# Mutating a nanobody against an FHA domain-containing protein

The nanobody covers a surface of its target, an FHA domain-containing protein, made mostly of beta strands with a short stretch of loop. Glycines and small hydrophobic side chains lie there alongside methionines, aromatic rings and a few polar groups, including an aspartate. All structures and binding effects described here are computed, and none has been measured.

Target sequence: MAAVTAADAGATAGMQMADAPSEPDAVLRVGRDRSVCRLSTPDDWLFVSRVHLEFRCGADGTWQLSWLRGSQPDPSSEVRLTIGEHLQSLPYGGTVPLPRGGSGEVVVQDRAEPRSVNVGFYHEA

Starting nanobody: QLQLVESGGGLVQAGGSMRLSCAASRNSGIILYGWHRQAPGKQRELVAKIFLSLTDYADSVKGRFTISRDNTKNTVYLQMNSLKVEDTAVYYCAAAKTVSEWDYWGQGTQVTVSS

Backbone model:
């Protein structure tokens, strides 16, 4: 699994990239907490949780994407997933499986301002 | 087995524009494309990279250069605008199967920017 983040506020901030082997319980995380998120986001972008997104590999070597619940009951962001031409909203605290050999994009959109964290990913076949 | 072939280089006056192309012989397992350049006596440096639709640039070219790709043609482009003499270099296309290292390199195309 490979994942790449870019922060977008009208001008793109530097890209961060990470990969992990498709082994049980392997993780890639997106969020403000650099101690646990290999794909870190700006510290002052508070619409992104400390640990906002988690890519996790299951026992069969397939990956899933979760929008982790933070301390707030109502999120200040929206999360949208695109795989191919299929667009869906990921519910707060929700999880979706990712297809093998597929690529996609996750957008963490600030509800208040025109800024987002854009995450590209590829799940190897 | 993957081959990368750059084209579109040449001589251009400062302030001008040029588009480089990189044709890939196939796209299996490739997740990342990049353009690098090497000026005489300098180390090779990353200029731009693209992962799906996500792009990143060296500070020296931000706002002037644009990387893009055409998935139907397995081709990556570098649009270079407002060229400066300092942009003179051999430009290399690169491709990667992981985000950790560049696995494949083209032979390079010369770009010369004259004052």
């Amino acid at each position: 699994m490979a994942a790449v983040t870019a922060a977008d506020a009208g001008a793109t901030a530097g890209m961060q990239m990470a990969d992990a082997p498709s082994e049980p319980d392997a993780v890639l995380r997106v969020g403000r907490d650099r101690s646990v998120c290999r794909l870190s986001t700006p510290d002052d972008w508070l619409f992104v949780s400390r640990v906002h997104l988690e890519f996790r590999c299951g026992a069969d070597g397939t990956w899933q994407l979760s929008w982790l619940r933070g301390s707030q009951p109502d999120p200040s962001s929206e999360v949208r997933l695109t795989i191919g031409e299929h667009l869906q909203s990921l519910p707060y605290g929700g999880t979706v499986p990712l297809p093998r050999g597929g690529s996609g994009e996750v957008v963490v959109q600030d509800r208040a301002e025109p800024r987002s964290v854009n995450v590209g990913f590829y799940h190897e076949a | 087995q993957l081959q990368l072939v750059e084209s579109g280089g040449g001589l251009v006056q400062a302030g001008g524009s040029m588009r480089l192309s990189c044709a890939a012989s196939r796209n299996s397992g490739i997740i990342l494309y990049g353009w690098h350049r090497q000026a005489p006596g300098k180390q090779r440096e990353l200029v731009a990279k693209i992962f799906l639709s996500l792009t990143d640039y060296a500070d020296s070219v931000k706002g002037r250069f644009t990387i893009s790709r055409d998935n139907t043609k397995n081709t990556v482009y570098l649009q270079m605008n407002s060229l400066k003499v300092e942009d003179t270099a051999v430009y290399y296309c690169a491709a990667a199967k992981t985000v950790s290292e560049w696995d494949y390199w083209g032979q390079g195309t010369q770009v010369t920017v004259s004052s």

Residues are numbered sequentially along each chain, not by an antibody scheme. Each design is built on, and compared with, the baseline: the best sequence so far.

## 1. S100R

S100, in the binder's CDR3 loop, hydrogen bonds to target D19. Does S100R render the binder less effective at binding the target?

No, it is predicted to be more effective. The arginine lies against D19 and forms a salt bridge with it, and this pairing of opposite charges probably explains the gain. S100R joins the baseline.

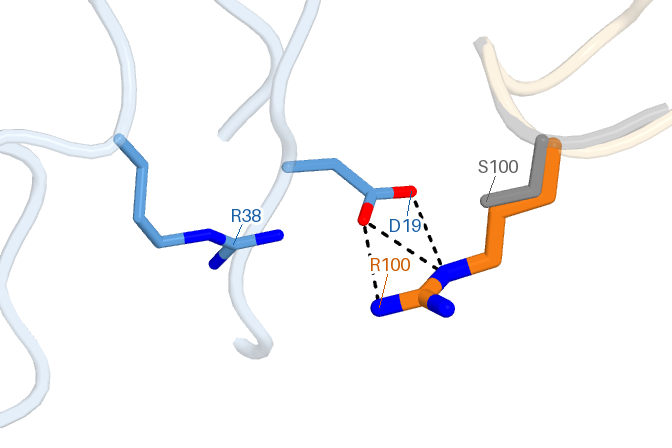
S100R near target D19 and R38, with the old side chain gray, the new one orange and target residues blue. Throughout, dashed lines are the polar contacts of just the one model drawn; the description keeps to bonds found in a majority of the models.

## 2. T98R

T98, also in CDR3, only grazes target D19. How's binding affected by T98R?

Negatively, in the prediction. R98 still hardly reaches D19, while binder R100 loses its salt bridge and binder D56 loses contact with target G14. A second positive side chain may unsettle the loop without finding a partner.

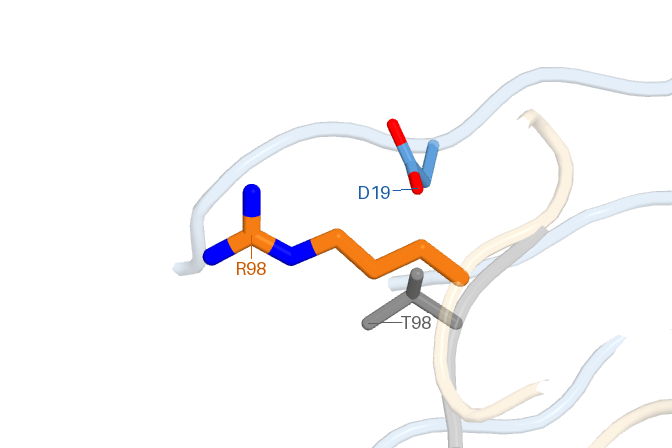
T98R beside target D19.

## 3. F51W

F51 in CDR2 rests on target A2, V4, G120 and F121, all strand residues. Is F51W likely to make the binder stickier toward the target?

No, it is predicted to be far less sticky. Tryptophan keeps the other contacts but loses A2. Glycine has no side chain, so a ring can lie close to the strand at G120, and the larger double ring may fit that space poorly.

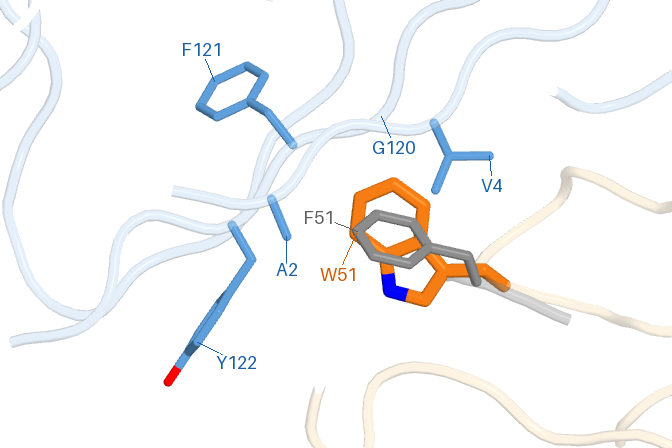
F51W with target A2, V4, G120, F121 and Y122.

## 4. F51L

Does F51L, which replaces the ring covering target V4 and G120 with a branched side chain, render the binder less effective?

Yes, predicted binding is far weaker. No reliable bound arrangement emerges, so new contacts cannot be described. Leucine is also hydrophobic, which suggests that the ring's size and flatness matter.

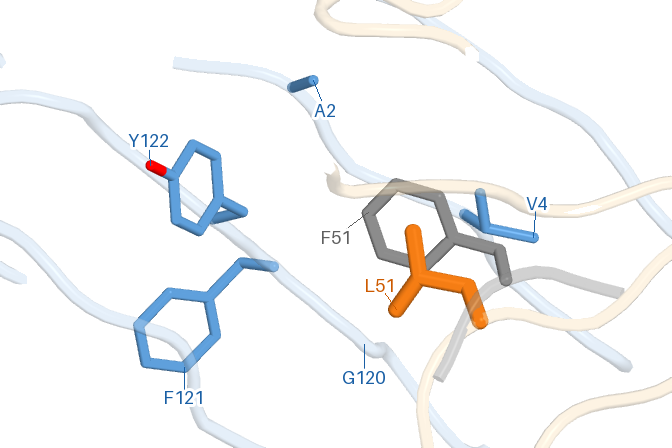
F51L with target A2, V4, G120, F121 and Y122.

## 5. D56L

D56 in CDR2 touches the target loop at G14 and M15 and hydrogen bonds to the M15 backbone. How's binding affected by D56L?

Negatively, as modelled. Leucine retains contact with M15 but loses G14 and the hydrogen bond. A short polar side chain seems better suited to this exposed backbone.

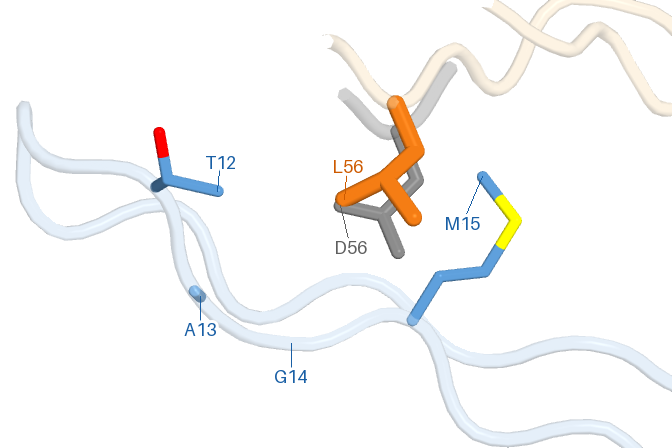
D56L beside target T12, A13, G14 and M15.

## 6. K49Y

K49 in CDR2 lies against target M15 and M17. Is K49Y likely to make the binder stickier?

No, it is expected to be much less sticky. Tyrosine touches target V4 and M15 but leaves M17. Binder L52 also loses target G120, and binder D56 loses both its G14 contact and its hydrogen bond. The rigid ring probably disturbs a space that flexible lysine can adapt to.

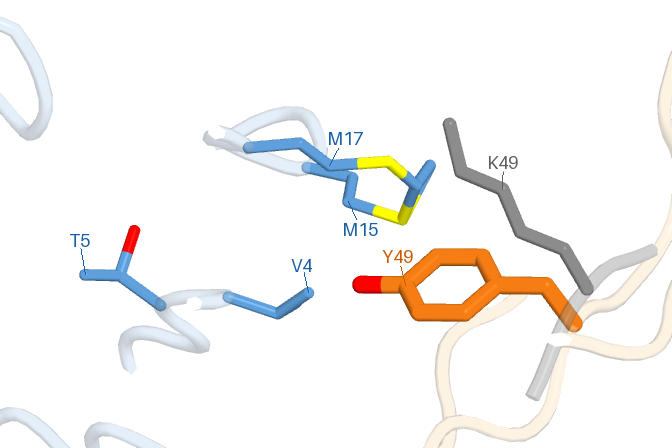
K49Y with target V4, T5, M15 and M17.

## 7. D56K

Binder D56 meets target G14 and accepts a hydrogen bond from the M15 backbone. Does reversing its charge with D56K make the binder less effective?

Yes, less effective by prediction. Lysine touches only M15, while binder K49 loses M15 and binder L54 loses target N118. Like leucine, lysine has no side-chain acceptor for that bond, which may contribute to both results.

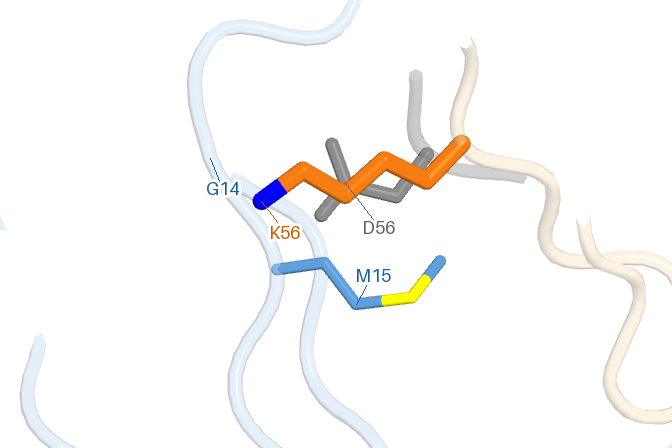
D56K beside target G14 and M15.

## 8. L32W

L32 in CDR1 contacts target M17. How's binding affected by L32W?

Predicted binding weakens. Tryptophan reaches target V4 and M15 as well as M17, but binder K49 loses both methionines and binder D56 loses target G14. The large ring appears to win its contacts at a neighbour's expense.

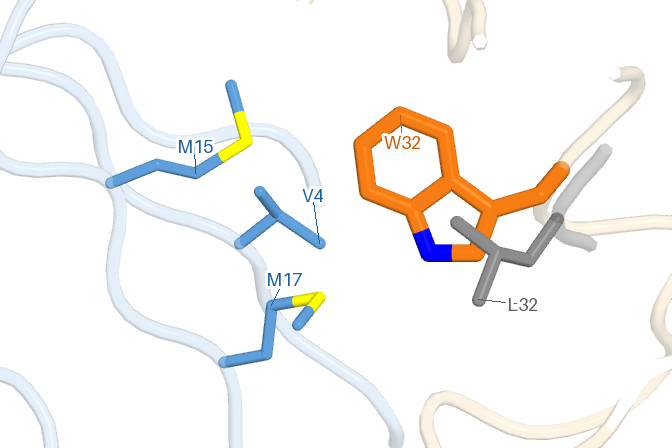
L32W with target V4, M15 and M17.

## 9. L32Y

Is L32Y, which puts a single ring where leucine meets target M17, likely to make the binder stickier?

No, it is modelled as less sticky. Tyrosine still touches M17, and binder F51 now does too, so the contacts do not explain the decline. With the tryptophan result, it suggests that bulky aromatics fit poorly here.

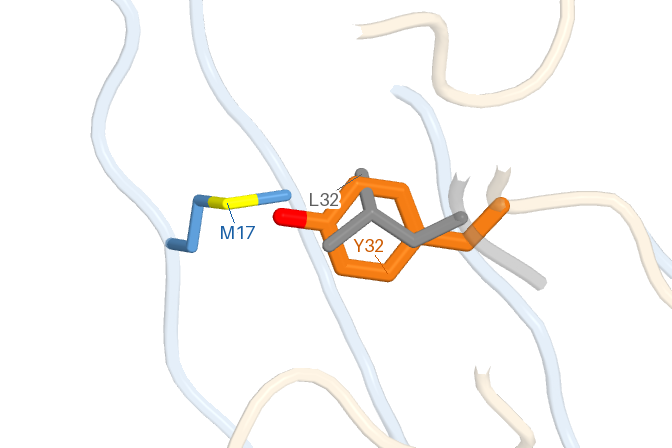
L32Y beside target M17.

## 10. K49L

Binder K49 spans target M15 and M17. Does K49L render the binder less effective?

Yes, it is computed to be less effective. Leucine keeps only M15, and binder L52 and D56 lose target G120 and G14, respectively. Both replacements at this position give up M17, so lysine's long, flexible chain may be what lets it reach both methionines.

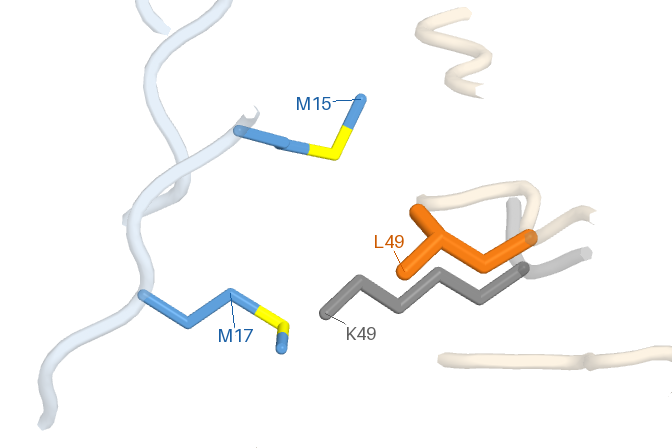
K49L with target M15 and M17.

## 11. L54I

In the baseline, L54 of CDR2 sits against target V4, A6, N118 and V119. How's binding affected by L54I?

It isn't, really: the prediction is about the same. Isoleucine trades A6 for target M15 and keeps the rest, suggesting that this spot tolerates a differently branched hydrophobic residue of equal size. The baseline retains L54.

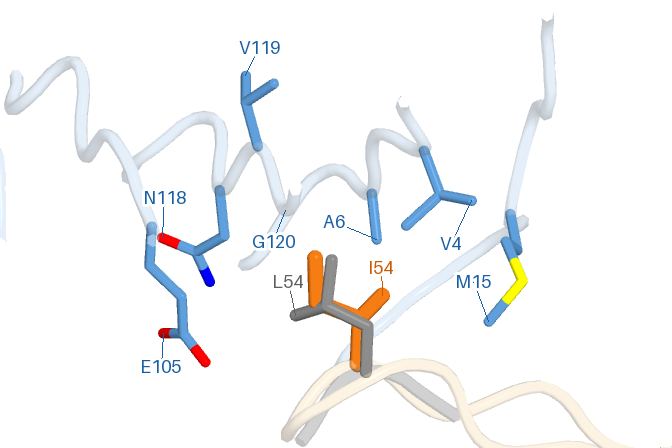
L54I with target V4, A6, M15, E105, N118, V119 and G120.

## 12. I31L

I31 in CDR1 leans on target Y122. Is I31L likely to make the binder stickier?

No, it is predicted to be less sticky. Leucine also touches Y122, so the contacts offer no explanation. Isoleucine's branch near the backbone might better suit the local shape.

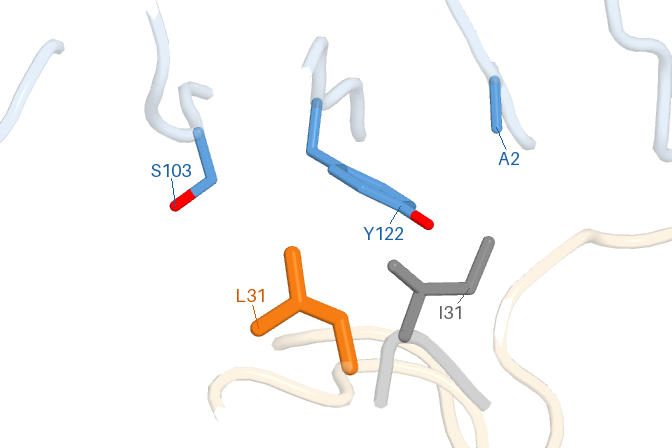
I31L with target A2, S103 and Y122.

## 13. F51N

Binder F51 covers the nonpolar patch of target A2, V4, G120 and F121. Does F51N leave the binder less effective?

Yes, far less effective in the prediction, with no dependable placement on the target. A small polar amide probably cannot replace the broad hydrophobic face of the ring.

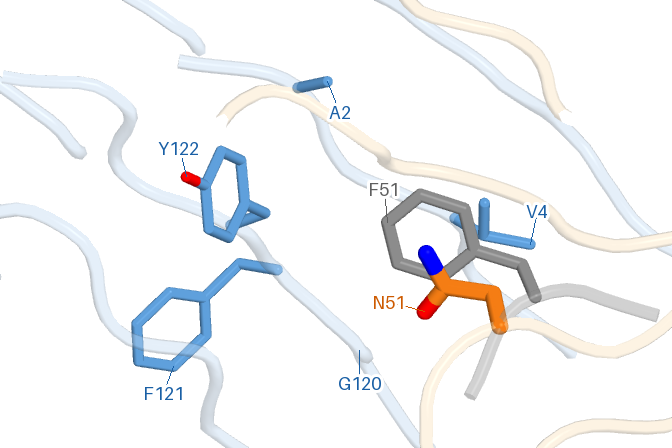
F51N with target A2, V4, G120, F121 and Y122.

## 14. F51Y

How's binding affected by F51Y, which adds a hydroxyl to the ring lying on that same target patch?

Very negatively, as computed, and the bound arrangement is again uncertain. The hydroxyl may lack room or a hydrogen-bond partner. Taken together, the replacements suggest that this patch selects for phenylalanine's size, shape and nonpolar character at once.

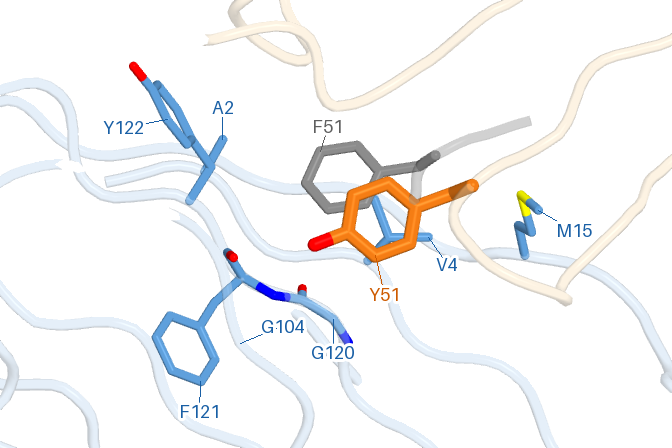
F51Y with target A2, V4, M15, G104, G120, F121 and Y122.

## 15. R100D

Binder R100 forms a salt bridge with target D19. Is R100D likely to make the binder stickier?

No, it is expected to be less sticky. Aspartate places a negative charge near D19, probably turning attraction into repulsion. Binder K49 also loses target M17, and binder D56 loses target G14.

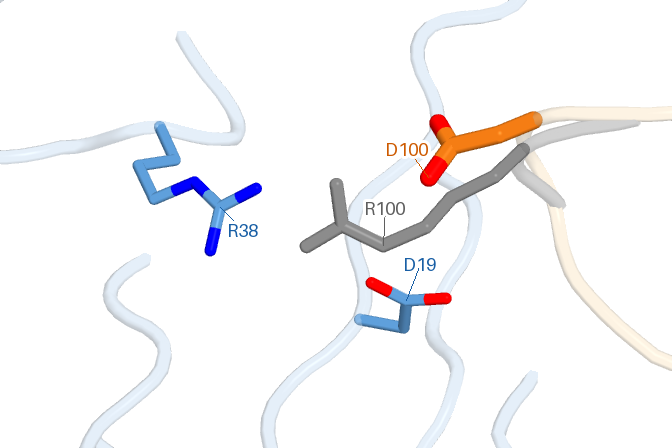
R100D near target D19 and R38.

## 16. T98K

Binder T98 makes only glancing contact with target D19. Does T98K render the binder less effective?

Yes, modelled binding is weaker. Lysine remains at the fringe of D19, although the backbone of binder V99 gains a hydrogen bond to that residue. The contacts do not account for the loss, but neither lysine nor arginine forms a salt bridge from here, so a positive charge seems to need the proper position.

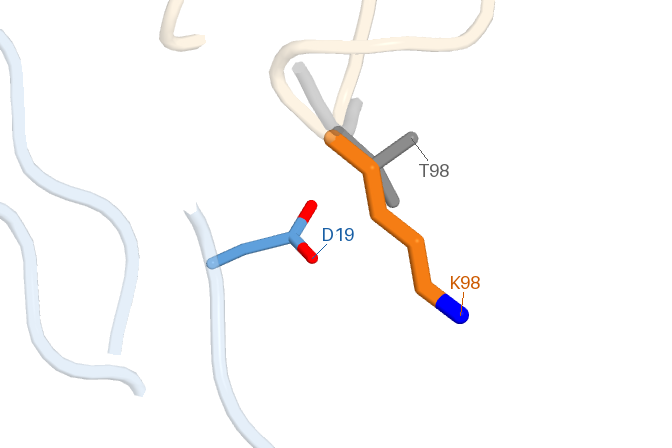
T98K beside target D19.

## 17. V99I

V99 in CDR3 lies along the target strand at M17, A18 and D19. How's binding affected by V99I?

Positively, according to the prediction. Isoleucine touches the same residues, and its extra carbon may fill the space more snugly. Binder D56 loses target G14 and its hydrogen bond to the M15 backbone, so that bond appears dispensable in this setting. V99I joins S100R in the baseline.

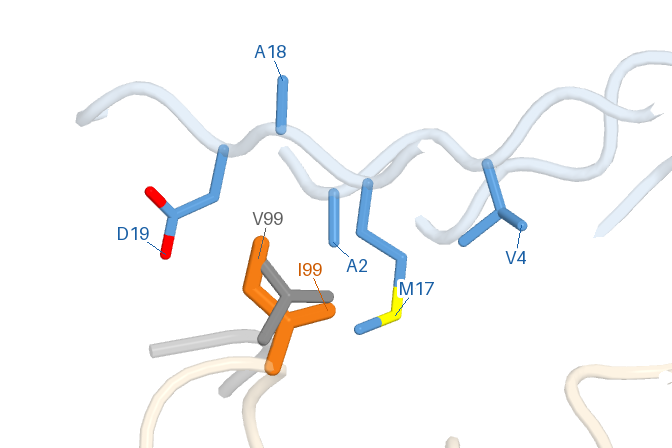
V99I with target A2, V4, M17, A18 and D19.

## 18. S53L

S53 in CDR2 just brushes target E105. Is S53L likely to make the binder stickier?

No, it is computed to be less sticky. Leucine finds no consistent contact with the target, so it may simply leave a hydrophobic group exposed to water.

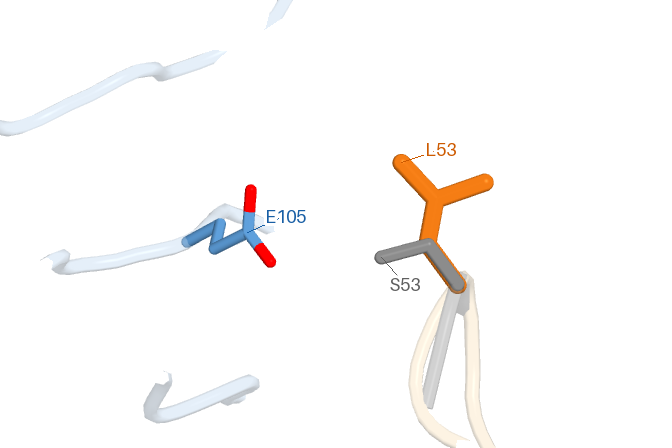
S53L near target E105.

## 19. R100T

Does R100T, which replaces the arginine paired with target D19 by a short neutral residue, render the binder less effective?

Yes, it is predicted to be less effective. Threonine makes no stable target contact, and binder K49 loses target M17, although binder D56 regains its G14 contact and hydrogen bond. Serine, aspartate and threonine all trail arginine here, pointing to the value of its reach and positive charge.

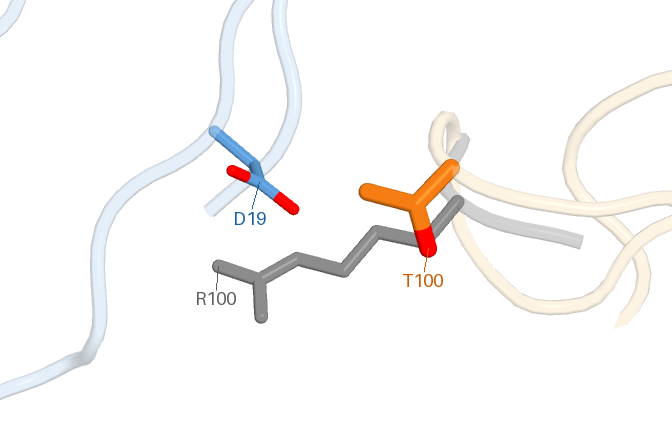
R100T beside target D19.

## Which design is best overall?

The best design carries S100R/V99I. It is predicted to bind better than the starting nanobody, with moderate confidence in the modelled interface.

Final nanobody: QLQLVESGGGLVQAGGSMRLSCAASRNSGIILYGWHRQAPGKQRELVAKIFLSLTDYADSVKGRFTISRDNTKNTVYLQMNSLKVEDTAVYYCAAAKTIREWDYWGQGTQVTVSS

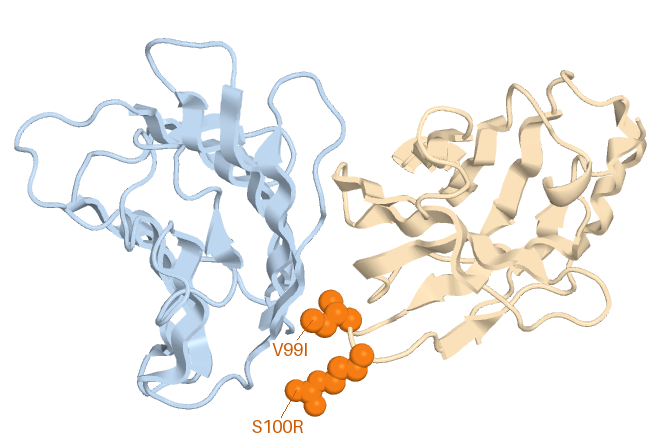
The final complex, with the target pale blue, the binder pale orange and the side chains changed by S100R/V99I as orange spheres.

## What does this target want from a binder?

The predictions favor hydrophobic coverage of the target's strands, centred on binder F51 against target V4, G120 and F121. Nearby, binder L52 covers target S103 and G120, while either leucine or isoleucine at binder position 54 suits target V4, N118 and V119. In CDR1, isoleucine is preferred to leucine at position 31, against target Y122.

Along the target stretch from M15 to D19, they favor a long, flexible lysine at binder position 49 across the methionines and aspartate at 56 beside M15. In CDR3, they favor isoleucine at 99 along the strand and arginine at 100 paired with target D19.

They argue against replacing binder F51, even with another aromatic. They also disfavor bulky rings at binder positions 32 and 49, leucine at 49, 53 or 56, positive charge at 56 or 98, and a short or acidic side chain at 100.